The nanobody covers a mostly greasy patch on its target. One side of the patch is a helix that shows leucines and methionines with asparagines set between them. The other is a loop running through a proline, a leucine and an aspartate into the start of the next helix. The target is a response receiver from Geotalea, possibly one domain of a longer protein; receivers of this kind typically take up a phosphoryl group in bacterial signalling.

Target sequence: MASAKNEKKARILIAEDDPMASNLLQNMLDLIGFDTDVAQTGAEAVKMWEQGEYDLITMDVQMPRMDGLTATRIIREKEKATGGHIPIVAMSAHTFSEDEEKGYAAGMDAYLTKPLDLEHGLATIKALIEC

Starting nanobody sequence: QVQLVESGGGLAQAGGSLRLSCAASGRISSLLLMAWFRQPPGKEREFVAAGFVRGDNTYYADSVKGRFTISRDNAKNTVYLQMNSLKPEDTAVYYCAATSRLQVEEPRYYQYWGQGTQVTVSS

Computed backbone of the complex, before any changes:
């Protein structure tokens, strides 16, 4: 048996079209013990989620071609057929209540403002992964 | 409460080198990034370089890439900026900054700032 401390690393799918932003988030999450993969569009995020095993998605709301709200709706629709509910955390530069409400209506579980605050961001991610 | 104190500025000749230091004290465990910004005469403050306070990830403005190196001495809680192949356009007040926010280049997201140190590069 592995030690009590050696639990399987949680794997996070980062949906973010800006390579600098995704690399930065990946570096931060790697340092604190998460495995990560990057999707550059909403469509890629849906595909990767279908094909892989992820514990959480950080979903940038604003992406070209397929945005984060659309990608979230697609995932939630597919989950009706397959079961499960992957935690999805919205990432947005805007925090107006209307924008946040759209995120939750699309099926997101939490809403974080960019740039991510280390303490608040990690607490949110860990809480959703741990249930 | 993080305090940042820069040192190492001064006068250099074009092609020369300087090394800036930034000593951090206080609640540094809350920090994610430490960075150098500069304000050239008559211009806005601009990003120079940043690094995560843990690990080896570093970021550079295009104008300094290959000439400047950011590094960290964790035992001293000190970040350095090694500036080589200096140019007159590098003349600026250099600021050390730190943040808990995941943003590298925008000064408005840096929570803590030093007082600045003048670097002057003569032609």
């Amino acid at each position: 048996m592995a030690s009590a401390k050696n639990e399987k690393k949680a794997r996070i799918l980062i949906a973010e079209d800006d390579p600098m932003a995704s690399n930065l988030l990946q570096n931060m999450l790697d340092l604190i013990g998460f495995d990560t993969d990057v999707a550059q569009t909403g469509a890629e995020a849906v595909k990767m989620w279908e094909q892989g095993e992820y514990d959480l998605i950080t979903m940038d709301v604003q992406m070209p071609r397929m945005d984060g709200l659309t990608a979230t709706r697609i995932i939630r629709e597919k989950e009706k057929a397959t079961g499960g509910h992957i935690p999805i955390v919205a990432m947005s530069a805007h925090t107006f209540s209307e924008d946040e409400e759209k995120g939750y209506a699309a099926g997101m579980d939490a809403y974080l403002t960019k740039p991510l605050d280390l303490e608040h961001g990690l607490a949110t991610i860990k809480a959703l992964i741990e249930c | 409460q993080v305090q940042l104190v820069e040192s190492g500025g001064g006068l250099a000749q074009a092609g020369g080198s300087l090394r800036l230091s930034c000593a951090a004290s206080g609640r540094i465990s809350s920090l994610l990034l430490m960075a150098w910004f500069r304000q050239p005469p008559g211009k806005e403050r601009e990003f120079v370089a940043a690094g995560f306070v843990r690990g080896d990830n570093t970021y550079y403005a295009d104008s300094v890439k290959g000439r400047f190196t950011i590094s960290r001495d964790n035992a001293k809680n000190t970040v350095y900026l090694q500036m080589n192949s200096l140019k007159p356009e590098d003349t600026a007040v250099y600021y050390c900054a730190a943040t808990s926010r995941l943003q590298v280049e925008e000064p408005r997201y840096y929570q803590y700032w030093g007082q600045g140190t003048q670097v002057t590069v003569s032609s």

Residues are numbered sequentially along each chain, so the nanobody numbers follow no antibody scheme. Every structure here is a model, and every shift in binding is a computed forecast that no experiment has checked. Whether any of these designs really binds is unknown.

In the starting model, the nanobody's CDR2 lies on the target's helix: Phe52 packs on Leu24, Asn27, Met28 and Leu31, and Tyr59 packs on Leu24 and hydrogen-bonds to Asn27. From CDR1, Leu32 reaches target Met28 and Leu118. CDR3 runs along the loop, where the backbones of Ser100 and Leu102 pair with those of target Leu118 and Leu116. Each mutant below is made from the running best and compared with it.

Mutant 1: position 54

Problem: The substitution is leucine in place of Arg54 in CDR2. The arginine only grazes target Leu31. What happens when its charge is replaced by a greasy side chain?

Solution: Predicted binding is improved, and the mutant becomes the running best. Leu54 still makes only marginal contact with target Leu31, so the contacts explain little. A nonpolar side chain probably suits a leucine neighbour better than a charged one does.

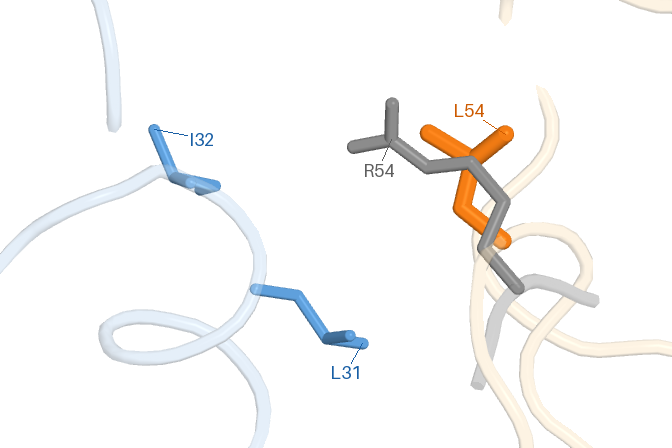
Leucine in place of nanobody Arg54, with the old side chain gray, the new one orange, and target Leu31 and Ile32 in blue. Dashes in these pictures mark polar contacts in a single prediction; some don't hold up in repeat predictions, and the text doesn't count them.

Mutant 2: positions 55 and 59

Problem: Two substitutions come together in CDR2: arginine in place of Gly55, which lightly touches target Leu31, and asparagine in place of Tyr59, which packs on target Leu24 and hydrogen-bonds to target Asn27. Can the loop absorb both?

Solution: Predicted affinity decreases by a large margin, and the running best stays as it was. The model gives no trustworthy placement for the mutant, so there are no new contacts to read. Losing the tyrosine's aromatic ring may contribute, but the pair cannot be split here.

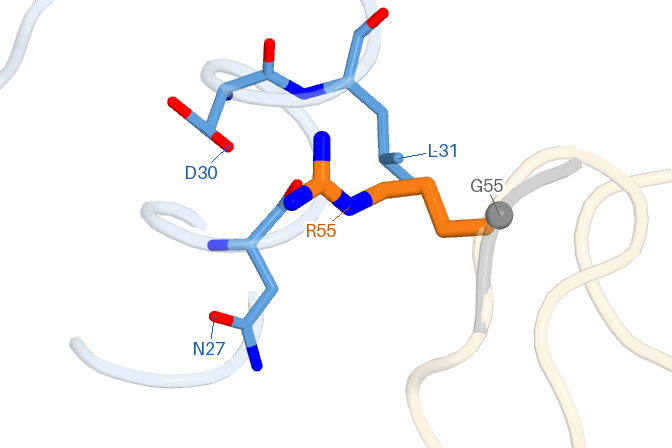
Arginine in place of nanobody Gly55, laid onto the earlier design's pose, with target Asn27, Asp30 and Leu31 drawn.

Mutant 3: position 57

Problem: Isoleucine takes the place of Asn57 in CDR2, a polar residue that packs on target Asn27. Does this spot prefer a polar side chain or a greasy one?

Solution: The modelled interaction gets stronger, and the isoleucine is carried forward. Ile57 keeps its contact with target Asn27 and adds one with target Leu31, where a nonpolar side chain is likely to be at home. The gain comes even though a salt bridge between the nanobody's Arg27 and target Glu119 disappears from the model.

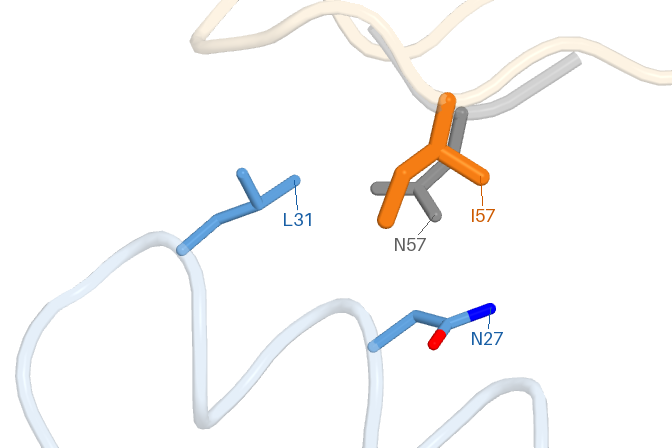
Isoleucine in place of nanobody Asn57, with target Asn27 and Leu31 drawn.

Mutant 4: position 100

Problem: Arginine replaces Ser100 in CDR3. The serine hydrogen-bonds to target Asp117, and its backbone pairs with that of target Leu118. Would a positive charge facing an aspartate do better?

Solution: This mutant scores below the running best, which is kept. Arg100 packs against target Asp117 and the backbone pairing survives, but the serine's hydrogen bond is gone and no salt bridge takes its place. Opposite charges alone do not seem to make up for that, perhaps because the arginine is so much larger.

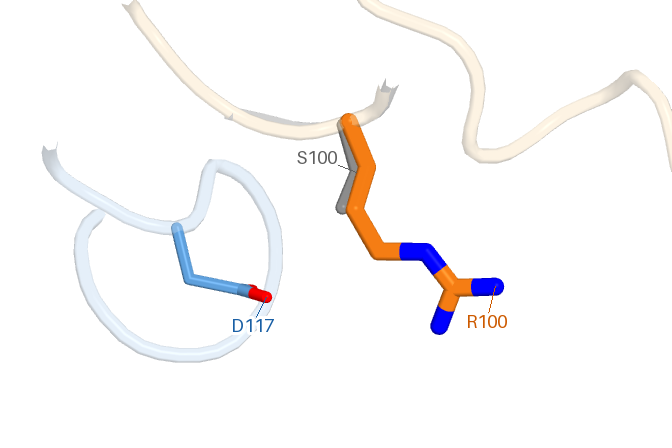
Arginine in place of nanobody Ser100, with target Asp117 drawn.

Mutant 5: positions 31 and 57

Problem: Alanine replaces the nanobody's Leu31 in CDR1, which just brushes target Leu118, while phenylalanine replaces Ile57, which packs on target Asn27 and Leu31. Is a larger greasy group at position 57 an advantage?

Solution: Predicted binding is reduced, and neither substitution is kept. Ala31 now packs on target Leu118, and Phe57 touches target Leu24 and Asn27 but no longer Leu31. Nearby, Tyr59 moves from target Leu24 to Met20 and loses its hydrogen bond to Asn27, Ser100 loses its bond to Asp117, and Leu102 gains contact with Leu118. The bulkier ring may be what disturbs these neighbours, though the model cannot say which substitution is responsible.

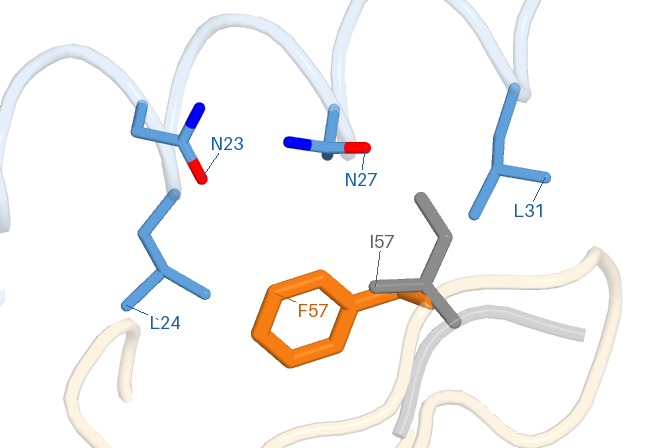
Phenylalanine in place of nanobody Ile57, with target Asn23, Leu24, Asn27 and Leu31 drawn.

Mutant 6: position 101

Problem: Phenylalanine stands in place of Arg101 in CDR3. In the model of the running best, the arginine packs on target Pro115 and Asp117. Can an aromatic ring do the same job?

Solution: Predicted affinity decreases, so Arg101 stays. Yet Phe101 packs on the same two target residues, Pro115 and Asp117. The contacts therefore do not account for the drop.

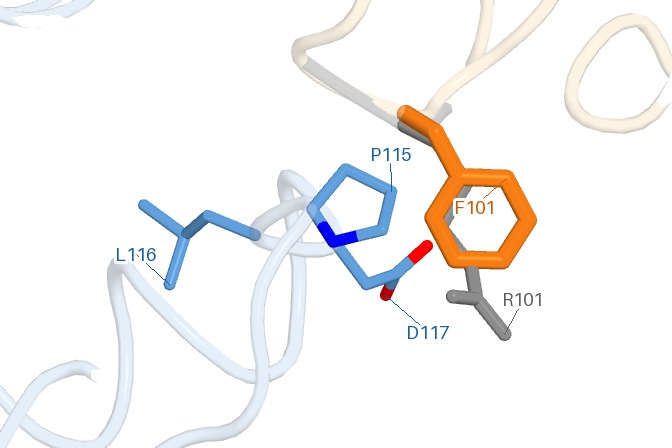
Phenylalanine in place of nanobody Arg101, with target Pro115, Leu116 and Asp117 drawn.

Mutant 7: position 30

Problem: Asparagine replaces Ser30 in CDR1, a small residue at the margin that hardly meets target Leu118. Is there something to gain from a longer polar side chain here?

Solution: The mutant scores far below the running best, which is unchanged. On paper the contacts look richer, since Asn30 both packs on and hydrogen-bonds to target Glu119. Nothing in them explains so large a loss, a reminder that an added hydrogen bond does not guarantee a better prediction.

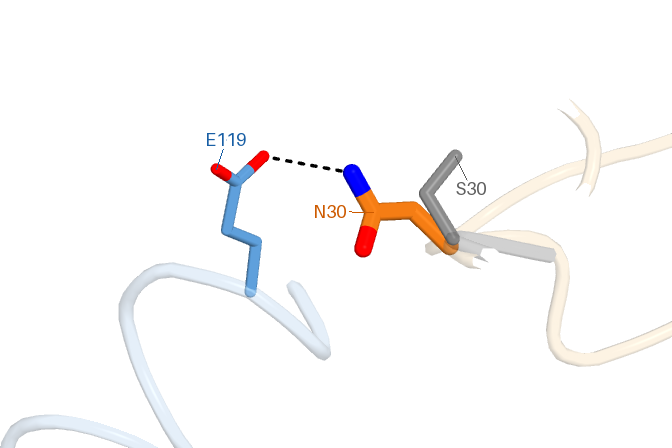
Asparagine in place of nanobody Ser30, with target Glu119 drawn.

Mutant 8: positions 32 and 57

Problem: Arginine replaces Leu32 in CDR1, which packs on target Met28 and Leu118, and threonine replaces Ile57, which packs on target Asn27 and Leu31. How does the interface take two more polar side chains?

Solution: Badly: predicted binding is greatly reduced, and both substitutions are dropped. The mutant has no dependable modelled pose, so its contacts cannot be described. Placing a charge against methionine and leucine is a likely cost, but the share of each substitution remains unknown.

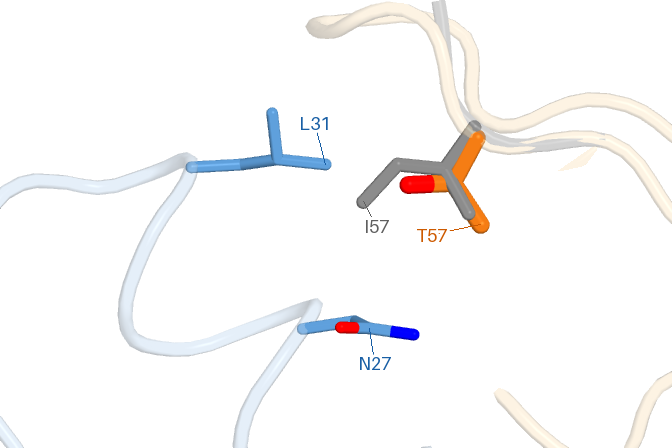
Threonine in place of nanobody Ile57, laid onto the earlier design's pose, with target Asn27 and Leu31 drawn.

Mutant 9: position 101

Problem: Glycine now replaces Arg101, which packs on target Pro115 and Asp117. What if this position has no side chain at all?

Solution: The modelled interaction gets much weaker, and Arg101 is retained. The model no longer settles on a clear arrangement. Glycine has nothing with which to cover the proline and aspartate, which probably explains much of the loss.

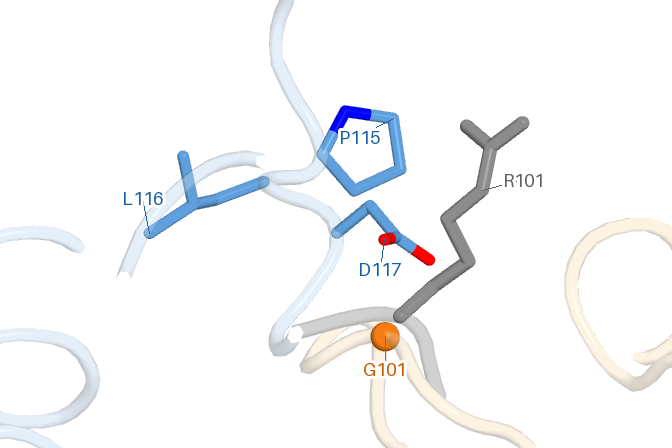
Glycine in place of nanobody Arg101, laid onto the earlier design's pose, with target Pro115, Leu116 and Asp117 drawn.

Mutant 10: position 52

Problem: Isoleucine takes the place of Phe52 in CDR2, whose ring packs on target Leu24, Asn27, Met28 and Leu31. Is being greasy enough, or does size count?

Solution: Predicted affinity falls steeply, and Phe52 stays. Ile52 holds on to target Leu24 alone. Tyr59 gains a hydrogen bond to target Asn23 and Glu105 packs on target Met20, without rescuing the prediction. The smaller side chain probably fills too little of the space that the ring occupied.

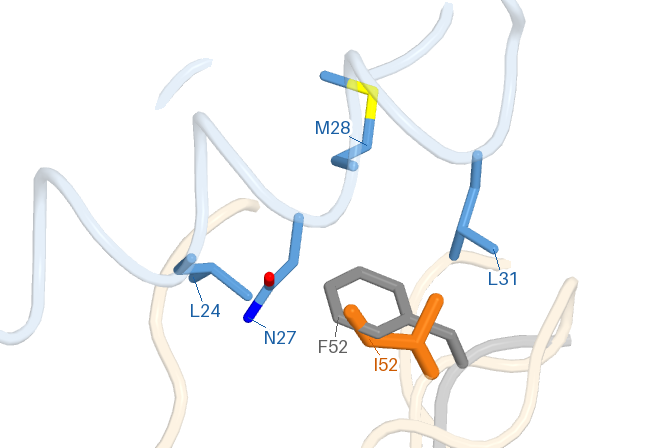
Isoleucine in place of nanobody Phe52, with target Leu24, Asn27, Met28 and Leu31 drawn.

Mutant 11: positions 103 and 109

Problem: Two CDR3 residues that both pack on target Pro115 change together: serine replaces Gln103, and tryptophan replaces Tyr109. What does trimming one and enlarging the other do?

Solution: Predicted binding is improved, and both substitutions enter the running best. Ser103 and Trp109 each still pack on target Pro115, so the contact list looks the same as before. A broader aromatic surface against proline is a plausible source of the gain, but the two changes were not tested apart.

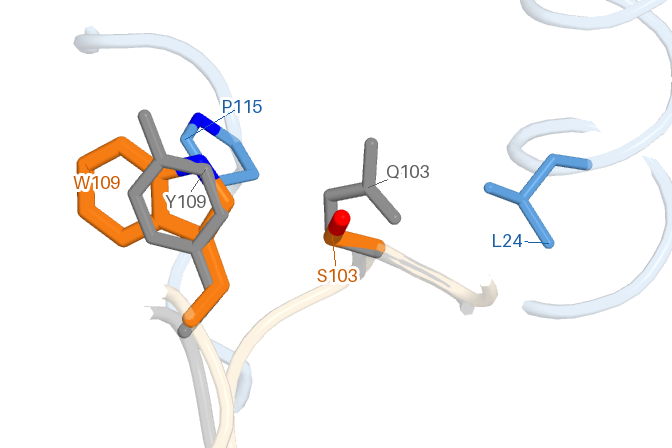
Serine in place of nanobody Gln103 and tryptophan in place of Tyr109, with target Leu24 and Pro115 drawn.

Mutant 12: position 101

Problem: Phenylalanine in place of Arg101 returns, this time in the new background. Here the arginine packs on target Pro115 and Asp117, and its side chain also hydrogen-bonds to the backbone of Pro115. Does the changed setting matter?

Solution: Predicted binding is essentially unchanged, so the running best keeps its arginine. Phe101 again packs on target Pro115 and Asp117, without the hydrogen bond. Its packing may offset that loss here, and the penalty seen earlier for this substitution appears to depend on the surrounding residues.

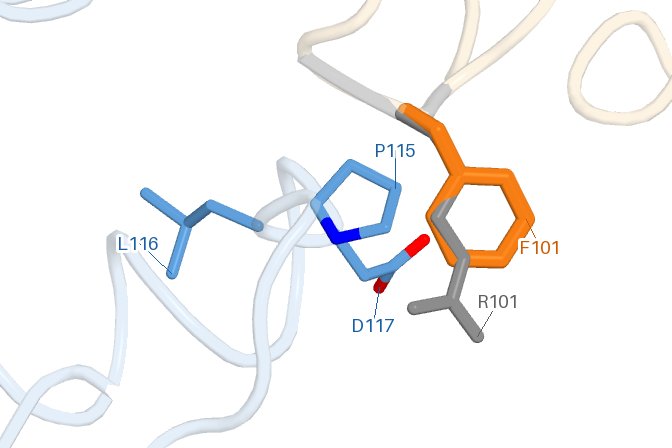
Phenylalanine in place of nanobody Arg101 in the later background, with target Pro115, Leu116 and Asp117 drawn.

Mutant 13: position 52

Problem: Threonine replaces Phe52, which still packs on target Leu24, Asn27, Met28 and Leu31. Can a small, partly polar residue hold this place?

Solution: It scores far below the running best and is set aside. Thr52 reaches only target Met28. Leu102 loses Met28 and Val104 loses Leu24, while the nanobody's Leu33 picks up Leu24, Leu102 picks up Leu118 and Tyr59 bonds to Asn23. As with isoleucine, the likely problem is lost bulk.

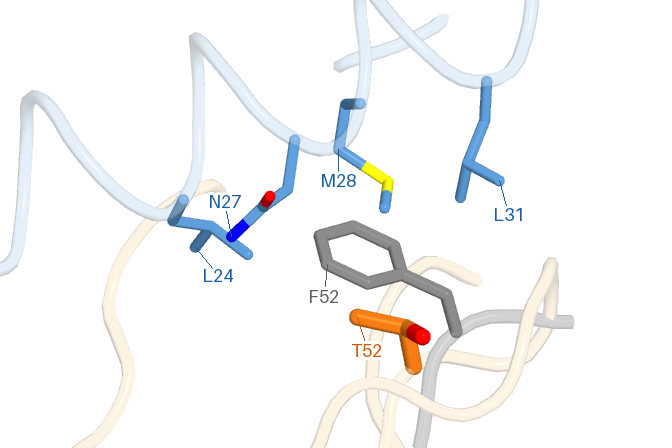
Threonine in place of nanobody Phe52, with target Leu24, Asn27, Met28 and Leu31 drawn.

Mutant 14: position 104

Problem: Leucine replaces Val104 in CDR3, which packs on target Leu24. Does a slightly larger greasy side chain help?

Solution: Predicted affinity increases, and Leu104 joins the running best. It packs on target Met20 as well as Leu24, and Tyr59 gains a hydrogen bond to target Asn23. The extra nonpolar surface probably suits this methionine and leucine.

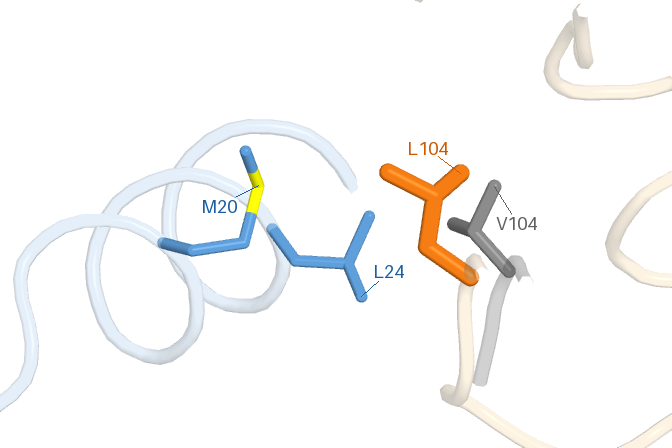
Leucine in place of nanobody Val104, with target Met20 and Leu24 drawn.

Mutant 15: position 55

Problem: Arginine in place of Gly55 is now tried alone. The glycine makes slight contact with target Leu31, and an acidic residue, target Asp30, lies close by. Is a charge worth adding?

Solution: The modelled interaction gets weaker, and Gly55 remains. Arg55 does form a salt bridge with target Asp30 and packs on target Leu31, but Ile57 loses its own contact with that leucine. The new charge pair may simply not repay the disturbed greasy packing.

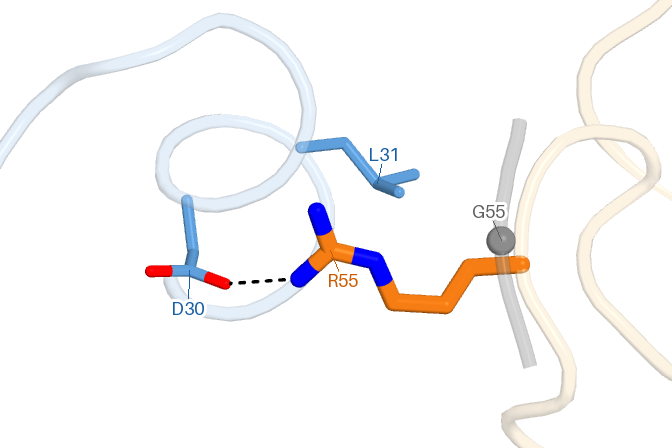
Arginine in place of nanobody Gly55, with target Asp30 and Leu31 drawn.

Mutant 16: position 52

Problem: Arginine replaces Phe52, with its packing on target Leu24, Asn27, Met28 and Leu31. Arginine is long, so can reach stand in for a ring?

Solution: Predicted binding is again far poorer, and the phenylalanine is kept. No reliable pose emerges for the mutant. A charged group among leucines and methionine is the probable difficulty.

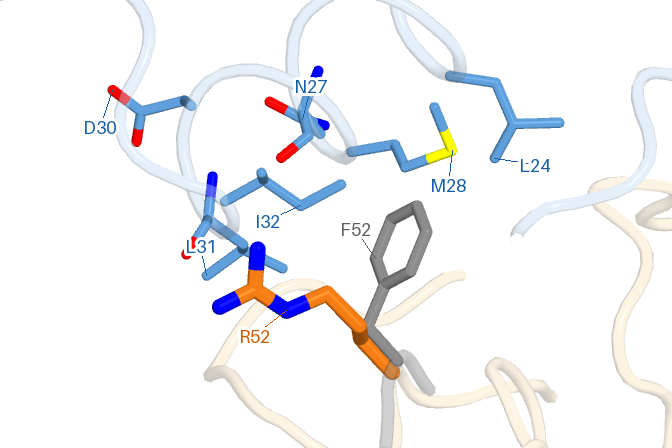
Arginine in place of nanobody Phe52, laid onto the earlier design's pose, with target Leu24, Asn27, Met28, Asp30, Leu31 and Ile32 drawn.

Mutant 17: position 102

Problem: Tyrosine replaces Leu102 in CDR3. The leucine packs on target Leu24, Leu25, Met28 and Leu116, and its backbone pairs with that of Leu116. Is there room for a ring?

Solution: Predicted affinity drops sharply, and Leu102 stays. The model offers no pose to rely on. Tyrosine is larger and more polar than leucine, and probably fits poorly among these nonpolar neighbours.

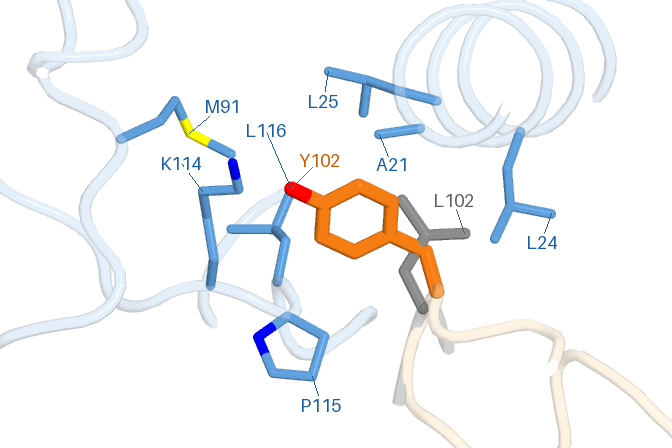
Tyrosine in place of nanobody Leu102, with target Ala21, Leu24, Leu25, Met91, Lys114, Pro115 and Leu116 drawn.

The overall best is therefore the running best left by mutant 14. It carries Leu54, Ile57, Ser103, Leu104 and Trp109, and its predicted affinity is far above that of the starting design.

Final nanobody sequence: QVQLVESGGGLAQAGGSLRLSCAASGRISSLLLMAWFRQPPGKEREFVAAGFVLGDITYYADSVKGRFTISRDNAKNTVYLQMNSLKPEDTAVYYCAATSRLSLEEPRWYQYWGQGTQVTVSS

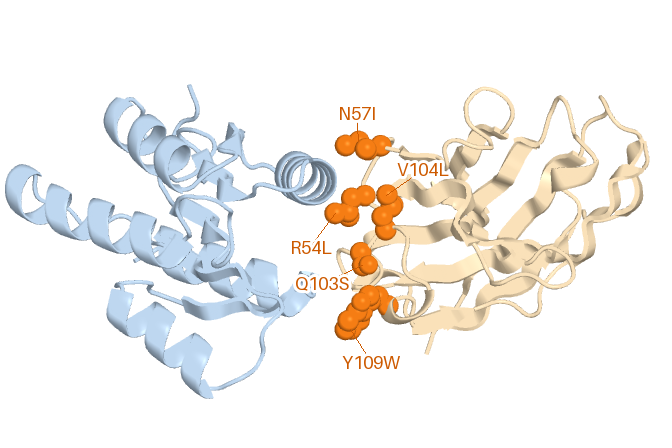
The whole final complex, with the target pale blue, the nanobody pale orange, and the side chains that differ from the start shown as orange spheres.

What this target wants from a binder

The predictions favor a greasy core laid against the target's helix. Position 52 matters most clearly: phenylalanine covers Leu24, Asn27, Met28 and Leu31, and isoleucine, threonine and arginine all fare far worse. Leu102 also appears closely fitted, since tyrosine is strongly disfavored. Leucine at 104 and isoleucine at 57 are preferred over the valine and asparagine they replace; phenylalanine or threonine at 57 did worse, but only alongside other changes. Leucine is modestly supported at 54, where contact is light.

Along the loop, the predictions favor a small serine at 100 that hydrogen-bonds to Asp117, and a real side chain at 101 to cover Pro115 and Asp117. Arginine is the safer choice there, phenylalanine depends on its background, and glycine fares far worse. Serine at 103 with tryptophan at 109 is favored as a pair.

What to avoid is charge pushed into the greasy patch, and polar contacts bought at the edge at the expense of packing. Arginine at 55 wins a salt bridge and still loses ground, and asparagine at 30 does much worse despite a new hydrogen bond. Tyr59 and Leu32 look valuable from their contacts, but each was changed only together with another residue, so their separate worth remains open.